# Mutations in a minibinder against a bacterial blue copper domain protein

The target is a bacterial blue (type 1) copper domain protein.

Target sequence: MRAQPTRQLRLTLALAALAAAGLARAEGGTIKGKVDATPPKWLEETVVYLKEVPGTYPPKSHALDQKGMRFVPHVMTVVVGDTVKFLNHDSLVHNVYSPDGEGYNLGSFKQDEERTYTFSKPGVYSQLCSIHPEMLGYVFVGQNPYASPVDKKGAYEIKGVPPGTYKLSVWNSHLKAPDKTVAVAAGKTLDESFSVKR

Starting binder sequence: QELTPEELKAEAYELMERNQALEEQFDEAELQRIVRELNRLQRQVPPGSPSDAKYEKAFRKLQAATTPEKALFHVMDMTGILFRWAKDQ

The two are predicted to dock like this:
């Protein structure tokens, strides 16, 4: 009786296809770079973001504190549908209001009290205290999670971007830069820098 | 006489304190006095600037306001716009 030699070949091909498929599932890409601001005083009021990334983004919760007479962090990024819990860790009474979007005033609240707001529309919402006019923060509400504030040196990083072509944009509180078209590949890092100015 | 940015910021700060008093006890005559002062300060903001446009929008919403709470919200917004404009100079 003759053995059938073709079974070993079929198994070898199946294993090779499975291994190739596994290698083709590399993680998403990274976009990083630096923002330069003219004048430099508004550098830290910057968000670098992708305008449109198709997908479903489940709602998340975030905390935004009032401490040392400041909003902490000064700039926060969230996604449409997310909720922000506004905290007060000062010994003073604070207020949270925003004139942006439809407008809201969350009232005044004491140390360790909190208020919440759910962002239903994309945009940038200044956060203000009606008692302490020096207090200013920003909540950047994107349509997707691919956004990064800049650090004190203007550095940013957006991780986990699905492979594809996107419009990379900058928001700044006072300054502007043109959008860029970027192509993101799996497991690759793009370096993209901006100069924001009047 | 034109105010310096620091003087304008100080006047806007004083108006914020008067807004807080209105929140505790509303007084339409005081609201109108605050609005007149705000409009005076607003004249130093460059016409057509982003701050001027935001101020004008808030002023239109104030004119359309039908409750003391809405009116005060928009006056508070106008006051904050001027304070931040002055701070940024």

All structures and binding effects here are computed predictions, not measurements.

## Arg84Pro

The first candidate puts proline in place of binder Arg84, which lies in helix 4 against target Leu128 and Leu136. Arg84Pro seems to diminish predicted affinity sharply, so the starting design is kept.

No reliable bound arrangement emerges. Proline lacks a backbone NH and strains helices, so it probably disturbs helix 4 as well as shortening the reach toward the leucines.

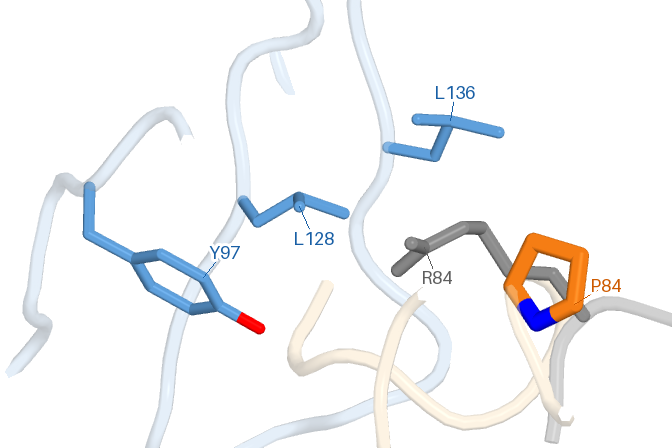
Arg84Pro laid onto the earlier design's pose, with the old side chain gray, the new one orange, and target Tyr97, Leu128 and Leu136 blue. Dashes in these pictures mark polar contacts in a single prediction; the text follows the consensus of the predictions, so the two can differ.

## Asp77Arg

Binder Asp77, in helix 4, rests against target Pro99. Applied to this binder, Asp77Arg is predicted to be highly detrimental to binding, and it is set aside.

The candidate cannot be placed on the target with confidence. Arginine reverses the charge and is much longer than aspartate, so it may not fit beside Pro99.

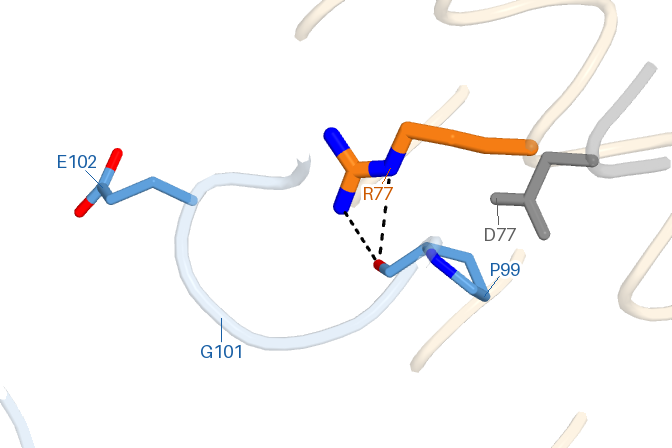
Asp77Arg with target Pro99, Gly101 and Glu102.

## Phe83Arg

Phe83Arg replaces a ring on binder helix 4 that touches target Pro133. The modelled complex is likely far looser than with the best design so far, and Phe83 stays.

The binding geometry becomes uncertain. Aromatic faces pair well with proline rings, and a flexible, charged side chain is presumably a poor substitute.

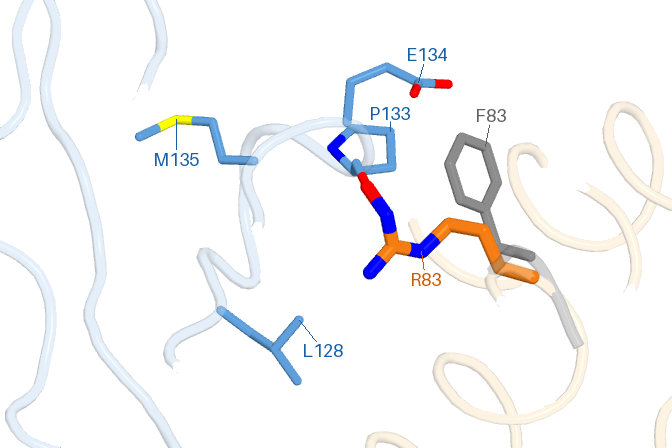
Phe83Arg with target Leu128, Pro133, Glu134 and Met135.

## Phe73Arg

Binder Phe73, earlier in helix 4, covers target Pro99, Gly103, Tyr104 and Asn105. Phe73Arg is evaluated for its effect on binding, and the computed call is strongly unfavorable. It is dropped.

There is no dependable pose to inspect, but this patch appears to need a broad nonpolar face, which arginine does not offer despite its size.

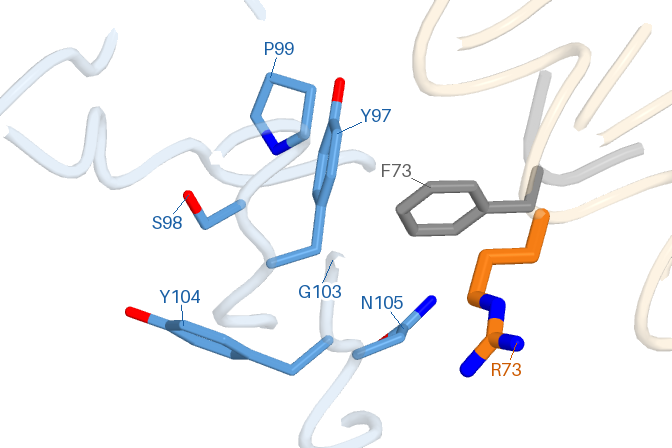
Phe73Arg with target Tyr97, Pro99, Gly103, Tyr104 and Asn105.

## Arg84Lys

Arg84Lys keeps the positive charge at the binder position facing target Leu128 and Leu136. The mutation leaves the design a much weaker binder in the prediction, and it is not kept.

Its placement is unresolved, so contacts cannot explain the loss. Perhaps lysine's compact charge is harder to accommodate near leucines than arginine's flat, delocalized one. A substitution that looks conservative need not behave that way.

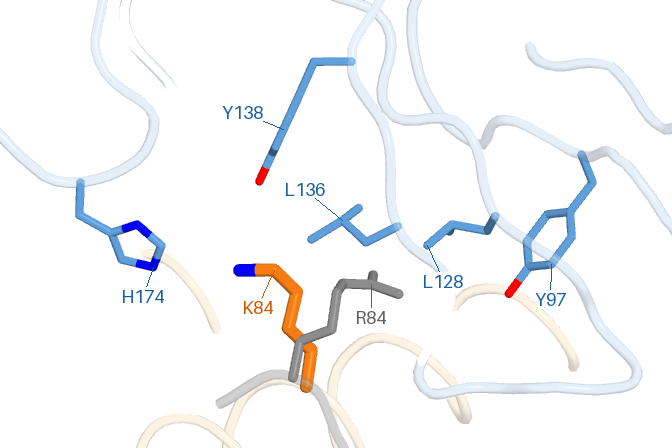
Arg84Lys with target Tyr97, Leu128, Leu136, Tyr138 and His174.

## Phe73Ser

Phe73Ser swaps the binder ring lying over target Pro99 and Gly103 through Asn105 for a small polar group. It seems to diminish modelled affinity greatly, and Phe73 is retained.

Again no trustworthy complex results. Since both a long and a short polar replacement fare badly, the likely common cause is loss of the ring's packing surface.

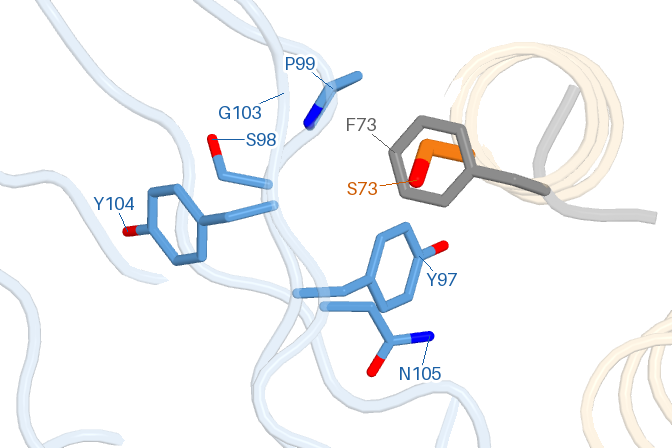
Phe73Ser with target Tyr97, Pro99, Gly103, Tyr104 and Asn105.

## Asp88Pro

Binder Asp88, at the end of helix 4, makes a backbone hydrogen bond with target Lys41, leans on Trp42 and hydrogen-bonds to His174. Applied here, Asp88Pro is predicted to be detrimental to binding, so the starting design stands.

Pro88 keeps no lasting contact with the target. Its side chain cannot hydrogen-bond and its ring restricts the backbone, which plausibly releases this end of the helix from the target.

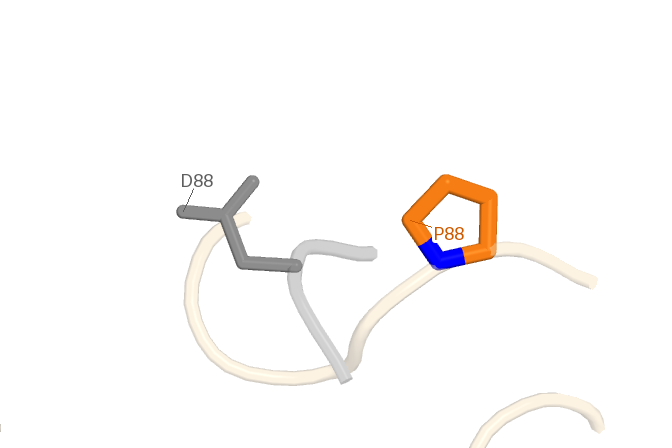
Asp88Pro, with the old binder laid onto the new pose and no target residue near enough to draw.

## Lys87Asp

Lys87Asp reverses the charge of a binder residue in helix 4 that only grazes target Glu134. The predicted complex is likely about as tight as with the best design so far, and the mutation is not carried forward.

Asp87 has no persistent target partner, while binder Gln20 gains contact with target Ile131. One might expect repulsion from Glu134, but position 87 may be exposed enough for the charges to avoid each other.

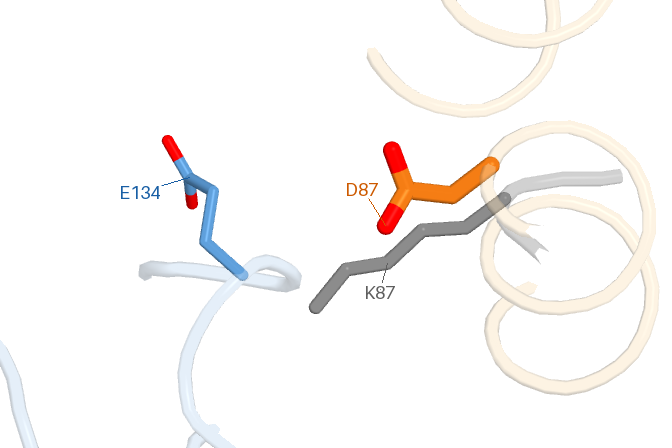
Lys87Asp with target Glu134.

## Asp77Leu

Asp77Leu makes the binder side chain next to target Pro99 nonpolar. Evaluated for its predicted effect on binding, it is called unfavorable, and Asp77 remains.

Leu77 still meets Pro99, but other interactions disappear: binder Gln20 loses its hydrogen bond to the target Ser130 backbone, binder Phe73 leaves target Gly103, and binder Met76 leaves target Tyr97. These scattered losses suggest that leucine's bulk nudges the binder out of position.

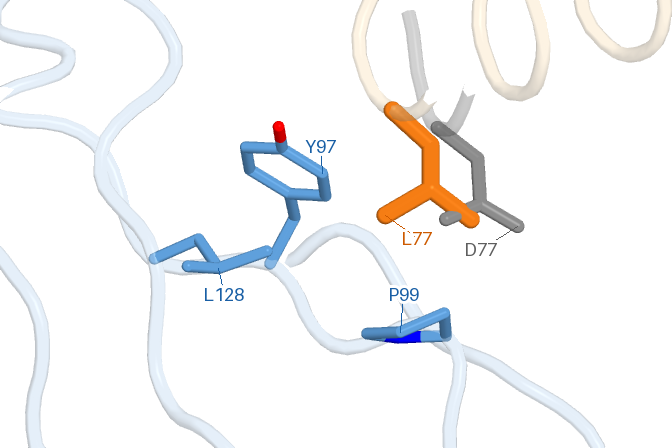
Asp77Leu with target Tyr97, Pro99 and Leu128.

## Arg84Gln

Arg84Gln places a neutral amide where binder Arg84 meets target Leu128 and Leu136. It is predicted to leave the design a stronger binder, and this candidate becomes the best design so far.

Gln84 hydrogen-bonds to the backbone of target Pro133, and binder Gln20 picks up contact with target Ile131. Glutamine probably suits the site because it reaches a backbone carbonyl without bringing a charge near the leucines, as arginine and lysine do. Unlike proline, it also sits comfortably in a helix.

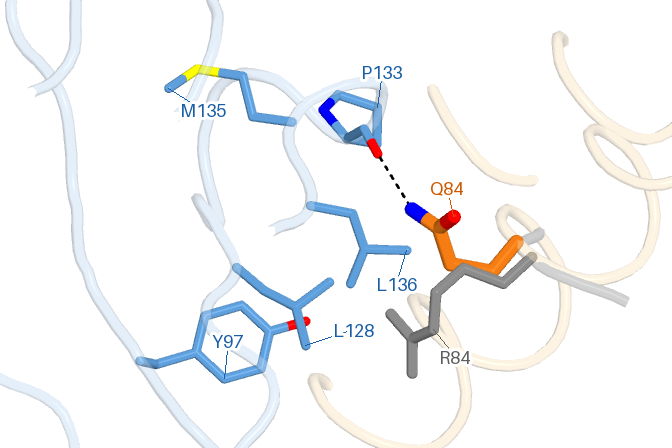
Arg84Gln with target Tyr97, Leu128, Pro133, Met135 and Leu136.

## Gln20Tyr

With Arg84Gln in place, binder Gln20 in helix 1 lies against target Ile131. Gln20Tyr seems to leave predicted affinity essentially intact, and it is not adopted.

Tyr20 keeps the Ile131 contact and adds a hydrogen bond to target Ser108. That bond may only repay the cost of taking its polar groups out of water, so an extra contact is not automatically a gain.

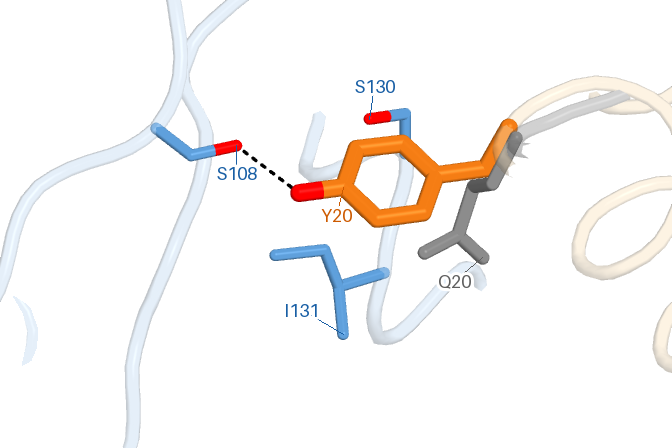
Gln20Tyr with target Ser108, Ser130 and Ile131.

## Gln20Asn

Gln20Asn shortens the same binder side chain, beside target Ile131, by one methylene. Applied to this binder, it is predicted to be beneficial for binding, and the best design so far now carries Gln20Asn+Arg84Gln.

Asn20 trades the Ile131 contact for a hydrogen bond to the target Ser130 backbone. Glutamine makes such a bond in the starting design, but the shorter amide may hold it with less loss of flexibility.

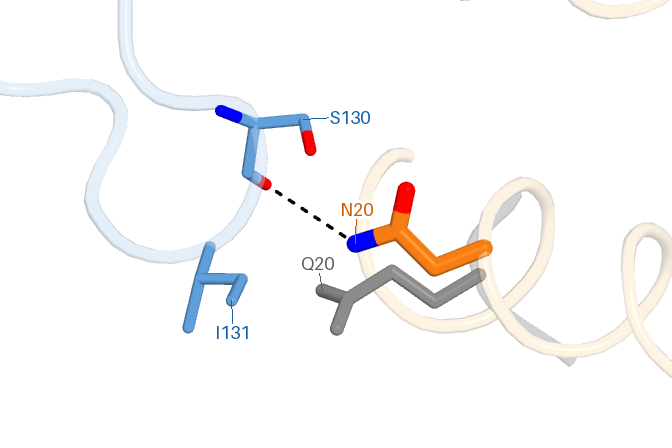
Gln20Asn with target Ser130 and Ile131.

## Tyr13Leu

Binder Tyr13, in helix 1, sits against target Pro133. The modelled complex bearing Tyr13Leu is likely looser than with the best design so far, so tyrosine stays.

Leu13 also touches Pro133, and the contacts alone do not account for the difference. A flat aromatic ring may simply match proline better than a branched aliphatic group does.

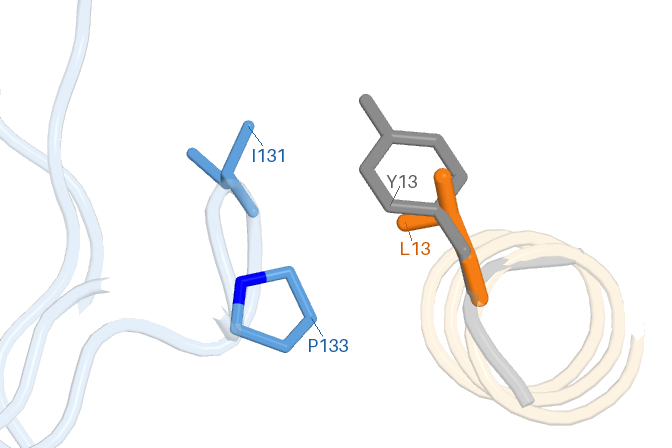
Tyr13Leu with target Ile131 and Pro133.

## Glu23Ile

Binder Glu23, in helix 1, makes only glancing contact with target Asn105. Glu23Ile is evaluated for its effect on binding, and the predicted call is strongly unfavorable. Glu23 is kept.

The candidate has no convincing bound position, and so marginal a contact does not explain so large an effect. An influence on helix 1 itself or on the binder's surface charge is possible but untested.

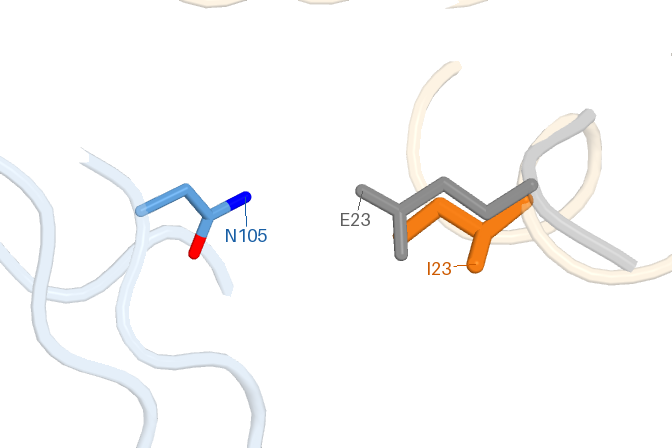
Glu23Ile laid onto the earlier design's pose, with target Asn105.

## Asp77Val

Asp77Val replaces the binder carboxylate beside target Pro99 with a compact nonpolar group. It leaves the design a stronger binder by prediction and is carried forward.

Val77 touches both Tyr97 and Pro99 of the target, while binder Phe73 exchanges its contact with Pro99 for one with Tyr97. Valine probably fills a space too small for leucine or arginine. Those two are tested on the starting design, however, so the comparison is not exact.

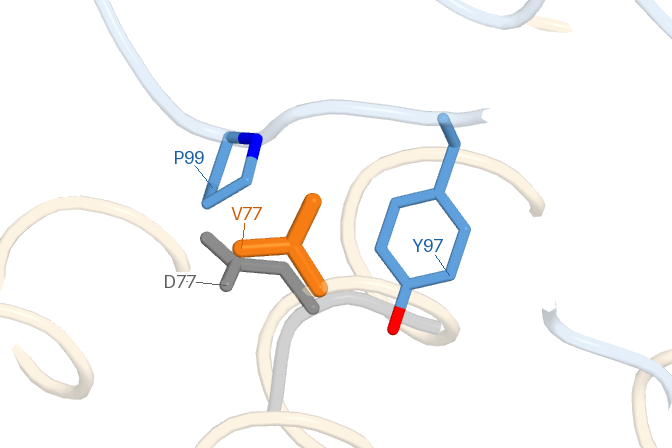
Asp77Val with target Tyr97 and Pro99.

## Gln20Asn+Asp77Val+Arg84Gln

The best design overall carries these three mutations. It is predicted to bind far better than the starting design, and its interface is modelled with confidence.

Final binder sequence: QELTPEELKAEAYELMERNNALEEQFDEAELQRIVRELNRLQRQVPPGSPSDAKYEKAFRKLQAATTPEKALFHVMVMTGILFQWAKDQ

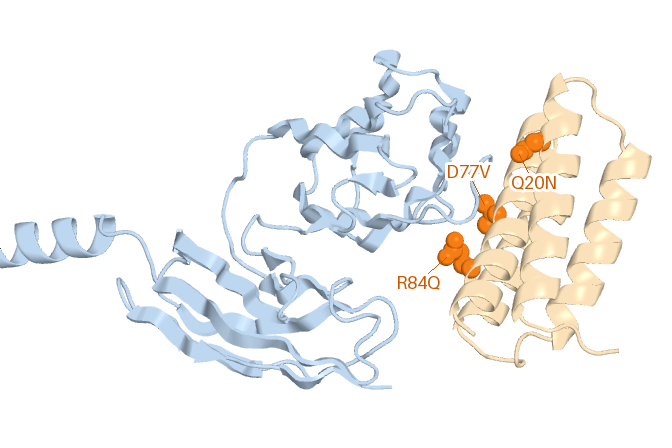
The whole final complex, with the target pale blue, the binder pale orange, and the side chains of Gln20Asn+Asp77Val+Arg84Gln as orange spheres.

## What this target wants from a binder

The predictions favor nonpolar packing on two target patches. Across Tyr97, Pro99 and Gly103 through Asn105, they favor an aromatic ring at binder position 73 and a compact hydrophobe such as valine at 77. Around target Pro133, they favor the rings of binder Tyr13 and Phe83. Binder Met16 and Met76 also line the interface, though no candidate tests them.

The favored polar contacts include neutral amides that reach the target backbone: binder Asn20 to Ser130, and binder Gln84 to Pro133, with Gln84 also lying along target Leu128 and Leu136. Binder Asp88 ties the end of helix 4 to target Lys41, Trp42 and His174. Binder Lys87 bonds to the target Glu134 backbone in the final model, although it tolerates charge reversal in the starting design.

On the binder, the predictions argue against proline at 84 or 88, positive charge at 84, long side chains at 77, removal of the rings at 13, 73 or 83, and isoleucine in place of Glu23.